# Mutating a nanobody against a BrnT family toxin

The target is a BrnT family toxin from Treponema, possibly just one domain of the protein.

Target sequence: MGKTVIHGNFEWDSDKAETNKKKHGIAFEEILPMFYSPLFWEQLDTAHSTAEETRYWGIARINGFVVVVCNYMEKKRIRIISARISTKEEERRYEEWCKQFYR

The binder is a 120-residue nanobody, numbered sequentially along its chain rather than by an antibody scheme.

Starting design: QVQLQESGGGLVQPGGSLRLSCTASESLYDIKFIGWYRQISGKERELVARINIRLGLEDYSDSVKGRFTITRDNTKNTVYLQMNSLKRGDTAVYYCNALIQTPNYLENIWGQGTQVTVSS

The two are predicted to dock like this:
């Protein structure tokens, strides 16, 4: 296991960040602005949440891509577990949701 | 349905301070984002400040950074906007806004607005 990296309101495991960049081409530092977007969609990750750790899938368009980020609150910081480019189906659903927002 | 009640607007001299309040009819924990937009006469509504309730993240427009502060009191289901060092350019109708995520869409809830006038 790597070290916990602290980056403002965010944190992550250094080994996970390196693995995520190799696998998905995403550095956690580059997607942090997605959390501030009013179009940041999130859904409870019921499959991976516990009583002590409530995980969420977040989705938003950032840097021209629709990104899905797994995260949870670790005390006062947001812990990022993974981030990847959406599937086409996830992107389609996200865009449909965005149309509803602008109605 | 969630309803928002604003208060605290009024007339103030340049350099003065005001505090706006917005009370939600339901728990703040049911709200994704809550904050303030403003409409300067003849312009579109613009973000002033908002907070993501779950994440605690605050976002401010560049024009108010360092002068305005958003805070919350979860026990009163209320958010506050502390406006310091007010300028004539801050004159606007200020609207509380709550963004609620349902499984299928985001719901935008707006308050009625409160006038802030900065004039000497």
């Amino acid at each position: 296991m790597g070290k916990t990296v602290i980056h403002g309101n965010f944190e992550w495991d250094s080994d996970k960040a390196e693995t995520n960049k190799k696998k998905h081409g995403i550095a956690f530092e580059e997607i942090l602005p997605m959390f501030y977007s009013p179009l940041f969609w999130e859904q409870l990750d019921t499959a991976h949440s516990t009583a002590e750790e409530t995980r969420y899938w977040g989705i938003a368009r950032i840097n021209g891509f629709v990104v899905v980020v797994c995260n949870y609150m670790e005390k006062k910081r947001i812990r990022i577990i993974s981030a990847r480019i959406s599937t086409k189906e996830e992107e389609r659903r996200y865009e449909e949701w965005c149309k509803q927002f602008y109605r | 349905q969630v309803q928002l009640q604003e208060s605290g607007g009024g007339l103030v001299q340049p350099g003065g301070s005001l505090r706006l309040s917005c009370t939600a009819s339901e728990s703040l924990y049911d709200i994704k984002f809550i904050g303030w937009y403003r409409q300067i006469s003849g312009k579109e509504r613009e973000l002033v400040a908002r907070i993501n309730i779950r994440l605690g993240l605050e976002d401010y427009s560049d024009s108010v950074k360092g002068r305005f502060t958003i805070t919350r009191d979860n026990t009163k289901n209320t958010v506050y906007l502390q406006m310091n060092s007010l300028k004539r350019g801050d004159t606007a109708v200020y609207y509380c806004n709550a963004l609620i995520q349902t499984p299928n869409y985001l719901e935008n809830i707006w308050g009625q607005g409160t006038q802030v006038t900065v004039s000497s």

All structures and binding effects here are computed, not measured, and could be wrong.

The starting design meets the target with all three CDR loops. In CDR1, Lys32 forms a salt bridge with target Glu42 and a hydrogen bond to the backbone of target Phe40, while Phe33 rests on target Ser37 and Pro38. In CDR2, Arg54 also pairs with Glu42, and Leu55 and Leu57 lie against a hydrophobic patch around target Phe35 and Ile78. CDR3 brings Leu99, Gln101 and Leu106 to a surface that includes the target's Trp41, Trp97 and Phe101.

Each trial mutates the current lead, meaning the best design so far, and is compared with it. Mutations always refer to the nanobody.

Trial 1. In the model, R54K renders the binder far less sticky toward the target. Besides its salt bridge with target Glu42, Arg54 lies against target Tyr56 and hydrogen-bonds to target Asn71. The lysine variant finds no reliable pose. Lysine keeps the positive charge, so the site probably also needs arginine's reach and its flat guanidinium group, which can serve several partners at once.

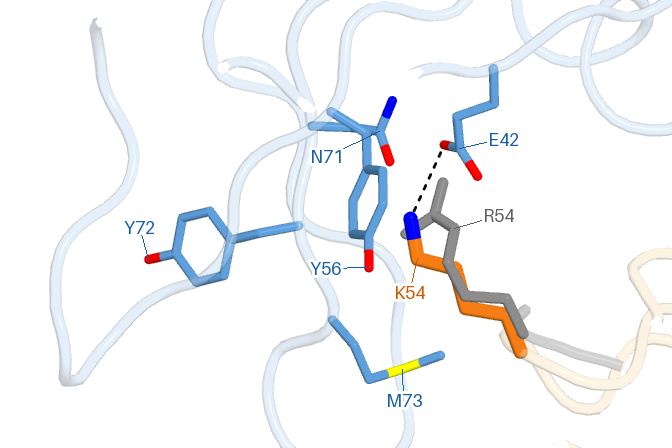
R54K near target Glu42, Tyr56 and Asn71, with the old side chain in gray, the new one in orange and target residues in blue. The close-ups each come from a single predicted structure, whose polar contacts are dashed; the text counts only contacts that most of the models share.

Trial 2. Judged against the current lead, the L55F variant's predicted hold on the target is much looser. Leu55 nestles against target Phe35, Met73 and Ile78, but with phenylalanine the complex cannot be placed with confidence. Both residues are hydrophobic, which suggests that the rigid ring is the wrong shape for this patch.

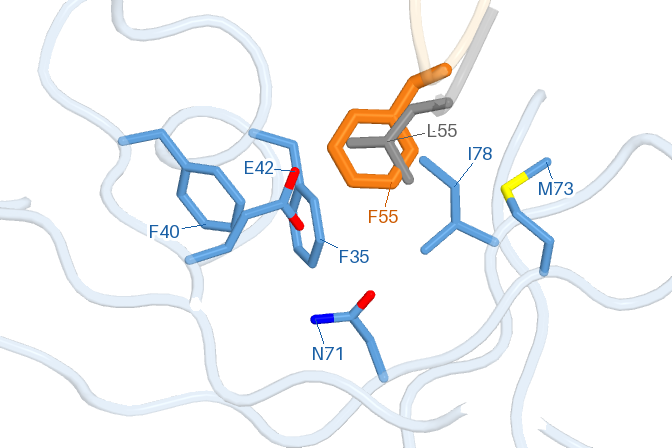
L55F beside target Phe35, Met73 and Ile78.

Trial 3. R54Q with L99I likely makes a far looser binder. Glutamine cannot form Arg54's salt bridge, and isoleucine moves the branch point of a CDR3 side chain that sits on target Pro38 and Phe101. No dependable pose emerges. Losing the arginine could be enough to explain this, so the trial says little about Ile99.

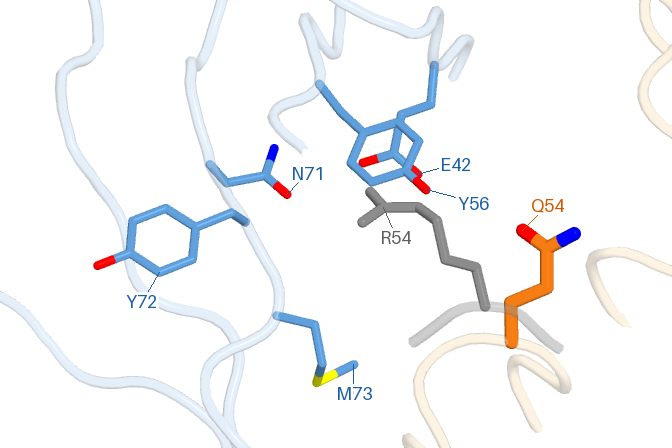
R54Q near target Glu42, Tyr56 and Asn71.

Trial 4. If F33Y, Y105L and L106Y are engineered into this binder, the target is expected to find it a looser partner. In the lead, Phe33 covers target Ser37 and Pro38, Tyr105 only grazes the target, and Leu106 fits against target Trp41, Trp97 and Phe101. The variant's placement is uncertain. A tyrosine at 106 may crowd those aromatic rings, but the three effects cannot be separated.

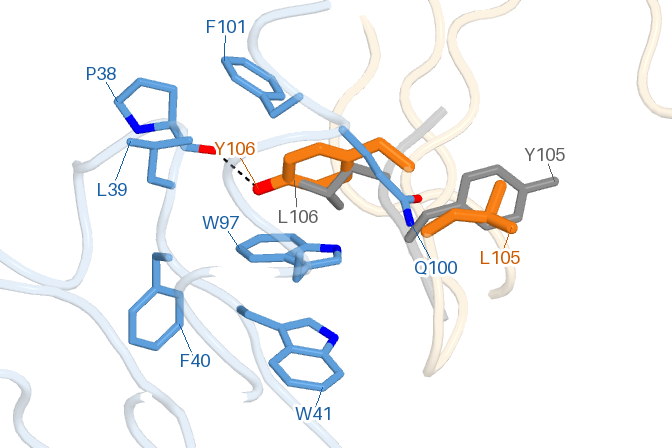
L106Y and Y105L near target Trp41, Trp97, Gln100 and Phe101.

Trial 5. Introduced together, F33Y, R54V and L55P are a large predicted setback for binding. Valine offers none of Arg54's polar interactions, and proline replaces Leu55's contact with the Phe35 patch while constraining the CDR2 backbone. The model settles on no trustworthy pose, and the contribution of Tyr33 remains unknown.

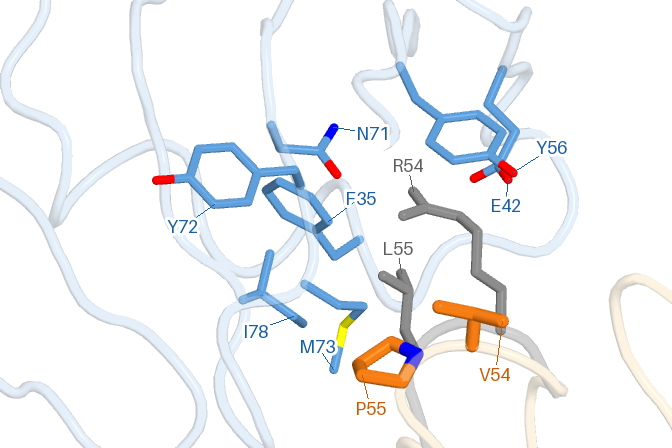
L55P and R54V, laid onto the earlier design's pose, near target Phe35, Glu42, Tyr56 and Ile78.

Trial 6. In the model, F33T plus N104T renders the binder stickier toward the target. Thr33 gives up the phenylalanine's contact with target Ser37 and Pro38 and makes no lasting replacement. Thr104 in CDR3, like the asparagine before it, only brushes target Trp41 and Trp97, now along with Gln100. These contacts do not explain the gain, though they show that the ring at 33 is dispensable here. Both mutations enter the lead.

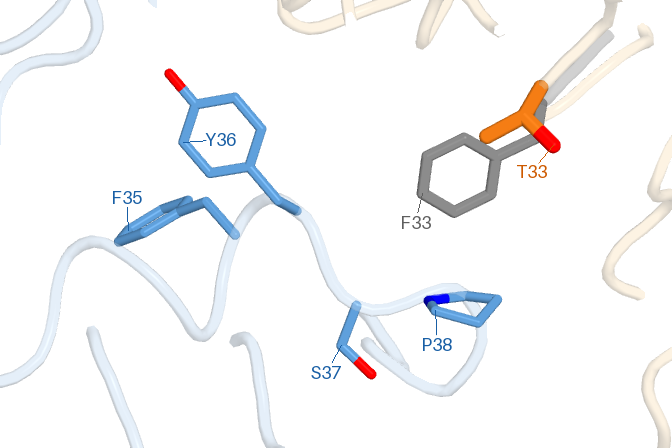
F33T beside target Ser37 and Pro38.

Trial 7. Against the current lead, the variant carrying I31L, L55M and N108E has a firmer predicted hold. Position 31 has no consistent target contact with either residue. Leu55 touches target Phe35 and Ile78 in the lead, and Met55 extends this to Phe40 and Met73. Its flexible chain may follow a surface that phenylalanine could not. In CDR3, Glu108 trades the asparagine's hydrogen bond to the target Tyr102 backbone and its contact with Arg103 for packing against Phe101. No single mutation can take the credit, and all three are kept.

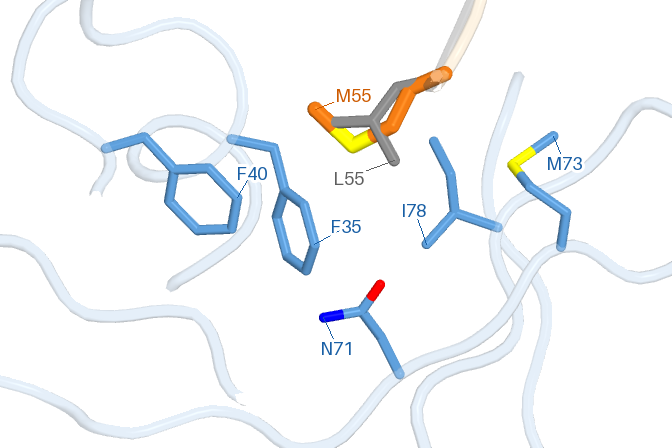
L55M among target Phe35, Phe40, Met73 and Ile78.

Trial 8. R54H likely makes the binder much looser than the current lead. The shorter, mostly uncharged histidine only skims target Glu42 and Tyr56, losing the salt bridge and the hydrogen bond to Asn71. Binder Asn52 picks up a hydrogen bond to Glu42, but Met55 slips off target Met73 and Leu99 off target Phe101. Arg54 appears to steady the interface beyond its own contacts.

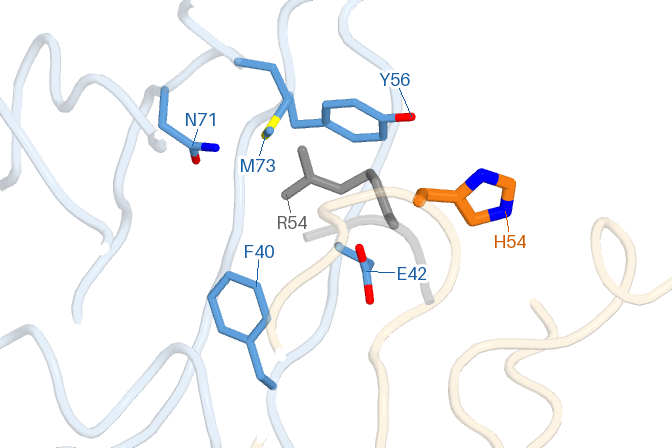
R54H near target Glu42, Tyr56 and Asn71.

Trial 9. With P103D engineered in, the target is expected to find the binder an essentially unchanged partner. Proline and aspartate both sit at the fringe of target Trp41 and Trp97, which may be why so different a side chain is tolerated. Binder Arg50 gains contact with target Pro38, to no clear benefit. The lead keeps Pro103.

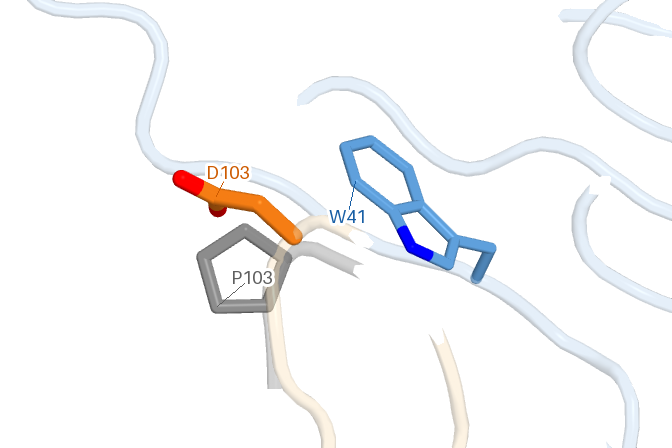
P103D next to target Trp41.

Trial 10. Introduced into this binder, N52F is a predicted improvement for binding. Asn52 in CDR2 hardly reaches target Glu42, whereas Phe52 lies against target Tyr36 and Ser37, plausibly burying surface that the small polar residue left open. Elsewhere, binder Lys32 gains contact with target Pro38, binder Tyr105 meets target Tyr102, and the backbone of binder Thr102 hydrogen-bonds to target Trp97. Met55 loses target Met73. Phe52 joins the lead.

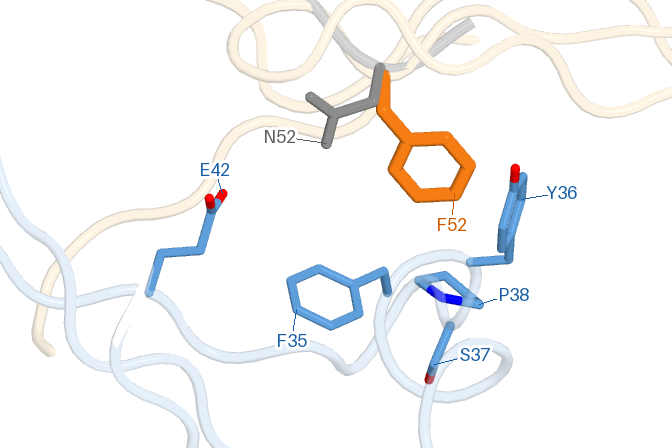
N52F near target Tyr36, Ser37 and Glu42.

Trial 11. In the model, D30R renders the binder less sticky toward the target. Neither residue at this CDR1 position holds a target contact, yet nearby Lys32 loses its salt bridge with target Glu42. Reversing the charge may disturb the loop or the lysine's position within it. Asp30 stays.

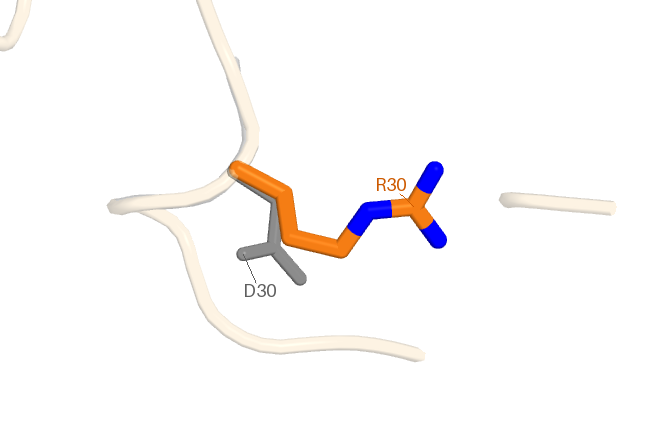
D30R, with no target residue close enough to be drawn.

Trial 12. Compared with the current lead, the E107P variant's computed grip is looser. Glu107 in CDR3 only grazes target Tyr102, and proline loses even that. The neighbors lose more: Leu106 drops its backbone hydrogen bond with target Tyr102, and Tyr105 no longer rests on that residue. The Lys32 salt bridge goes too. Proline's restricted backbone probably bends this stretch away from the shape it needs.

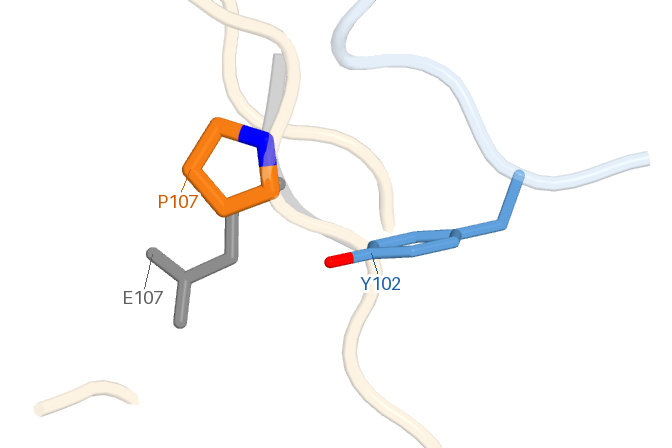
E107P beside target Tyr102.

Trial 13. R50T, L57D and E108V together likely make a far looser binder. In the lead, Arg50 lightly touches target Tyr36 and Pro38, while Leu57 is tucked against target Asn9, Phe10, Phe35, Tyr36 and Ile78. Glu108 contacts target Phe101, pairs backbones with Tyr102 and by now forms a salt bridge with Arg103. The variant has no convincing pose. Putting a charged aspartate into Leu57's oily site is the likeliest cause, although valine also removes the charge at 108.

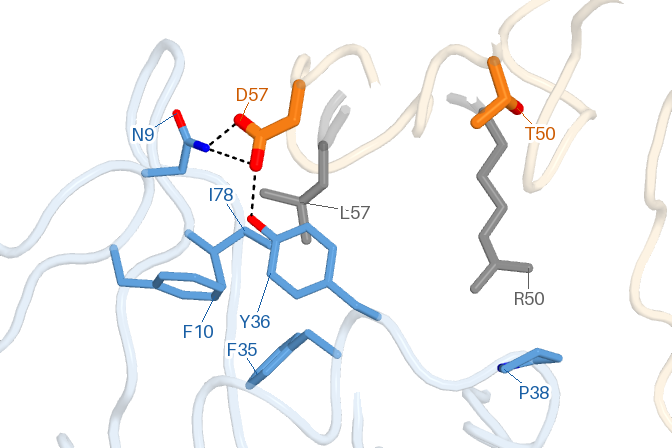
L57D and R50T near target Phe10, Phe35, Tyr36, Pro38 and Ile78.

Trial 14. If D30R, P103D and E107R are built in, the target should, by prediction, find the binder a looser partner. Arg30 stays clear of the target, Asp103 remains at the edge of target Trp41 and Trp97, and Arg107 just brushes target Tyr102. New hydrogen bonds link binder Arg50 to the target Tyr36 backbone, and the backbones of binder Leu106 and target Gln100. Those gains do not account for the decline, but D30R was unfavorable alone and may be so again.

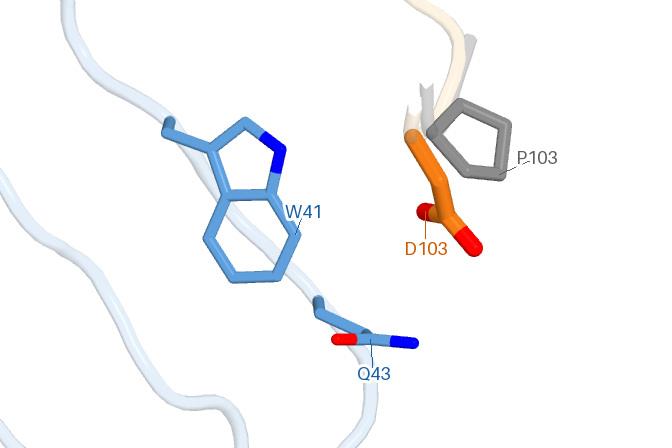
P103D near target Trp41 and Gln43.

Trial 15. Introduced as a set, E58I, P103D and E107R are a predicted setback for binding. Ile58 in CDR2 makes only glancing contact with target Tyr36, as the glutamate did. Asp103 now also skims target Gln43, Arg107 still touches Tyr102 lightly, and the Leu106–Gln100 backbone bond appears again. The contacts offer no clear reason for the loss.

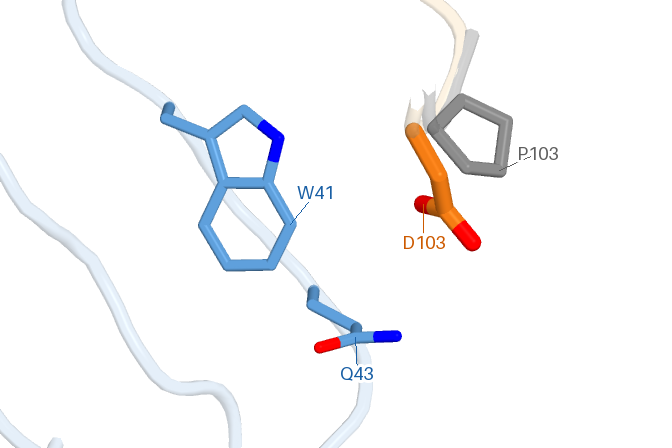
P103D with target Trp41 and Gln43 alongside.

Trial 16. In the model, Y29S, P103D and E107R render the binder stickier toward the target. Neither tyrosine nor serine at CDR1 position 29 keeps a target contact, and Asp103 stays peripheral. Arg107 now lies properly against target Tyr102, whose ring suits a long cationic side chain, and the Leu106–Gln100 backbone bond is present. The same CDR3 pair fared worse with D30R or E58I, so its companion seems to matter. Ser29 might help indirectly, but it is never tested alone. All three mutations enter the lead.

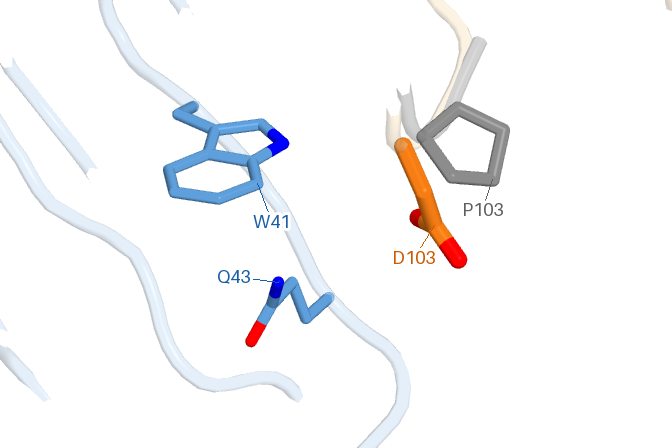
P103D beside target Trp41 and Gln43.

Trial 17. Judged against the current lead, the T102V variant's modelled hold is looser. Thr102 in CDR3 hydrogen-bonds through its backbone to target Trp97, while Val102 makes no lasting contact. Valine is similar in shape but lacks the hydroxyl, which may help hold the loop where that backbone bond can form. Thr102 stays.

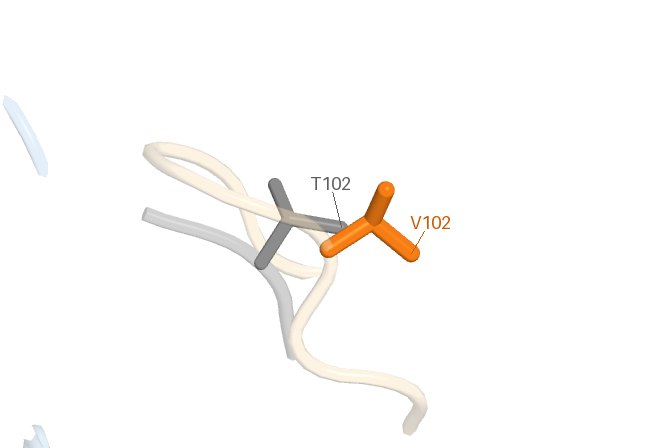
T102V, with no target residue near enough to be shown.

The best design overall is the one from trial 16. It carries Y29S, I31L, F33T, N52F, L55M, P103D, N104T, E107R and N108E, has a confidently modelled interface, and is predicted to bind far better than the starting design.

Final design: QVQLQESGGGLVQPGGSLRLSCTASESLSDLKTIGWYRQISGKERELVARIFIRMGLEDYSDSVKGRFTITRDNTKNTVYLQMNSLKRGDTAVYYCNALIQTDTYLREIWGQGTQVTVSS

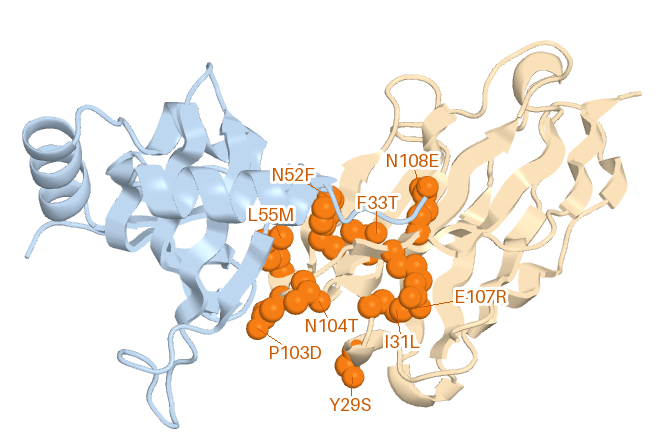
The whole final complex, with the target in pale blue, the binder in pale orange and the side chains that differ from the start as orange spheres.

So what does this target want? The predictions most clearly favor arginine at binder position 54, where it engages target Glu42, Tyr56 and Asn71, with Lys32 also pairing with Glu42. Around target Phe35 and Ile78 they favor nonaromatic hydrophobic side chains, methionine or leucine at 55 and leucine at 57. A phenylalanine at 52 helps by covering target Tyr36 and Ser37.

In CDR3, the favored design sets Leu99, Gln101 and Leu106 against the surface formed by target Pro38, Trp41, Trp97 and Phe101. It also relies on backbone hydrogen bonds, from Thr102 to target Trp97 and from Leu106 and Glu108 to the target's Gln100–Tyr102 stretch. Tyr105 and Arg107 lie against target Tyr102, and position 103 accepts either proline or aspartate.

The predictions argue against replacing Arg54, even with lysine, and against phenylalanine at 55, proline at 107 or valine at 102. Aspartate at 57 looks risky, though it is only tried in combination. Arginine at 30 is also best avoided, a reminder that a residue can weaken predicted binding without touching the target.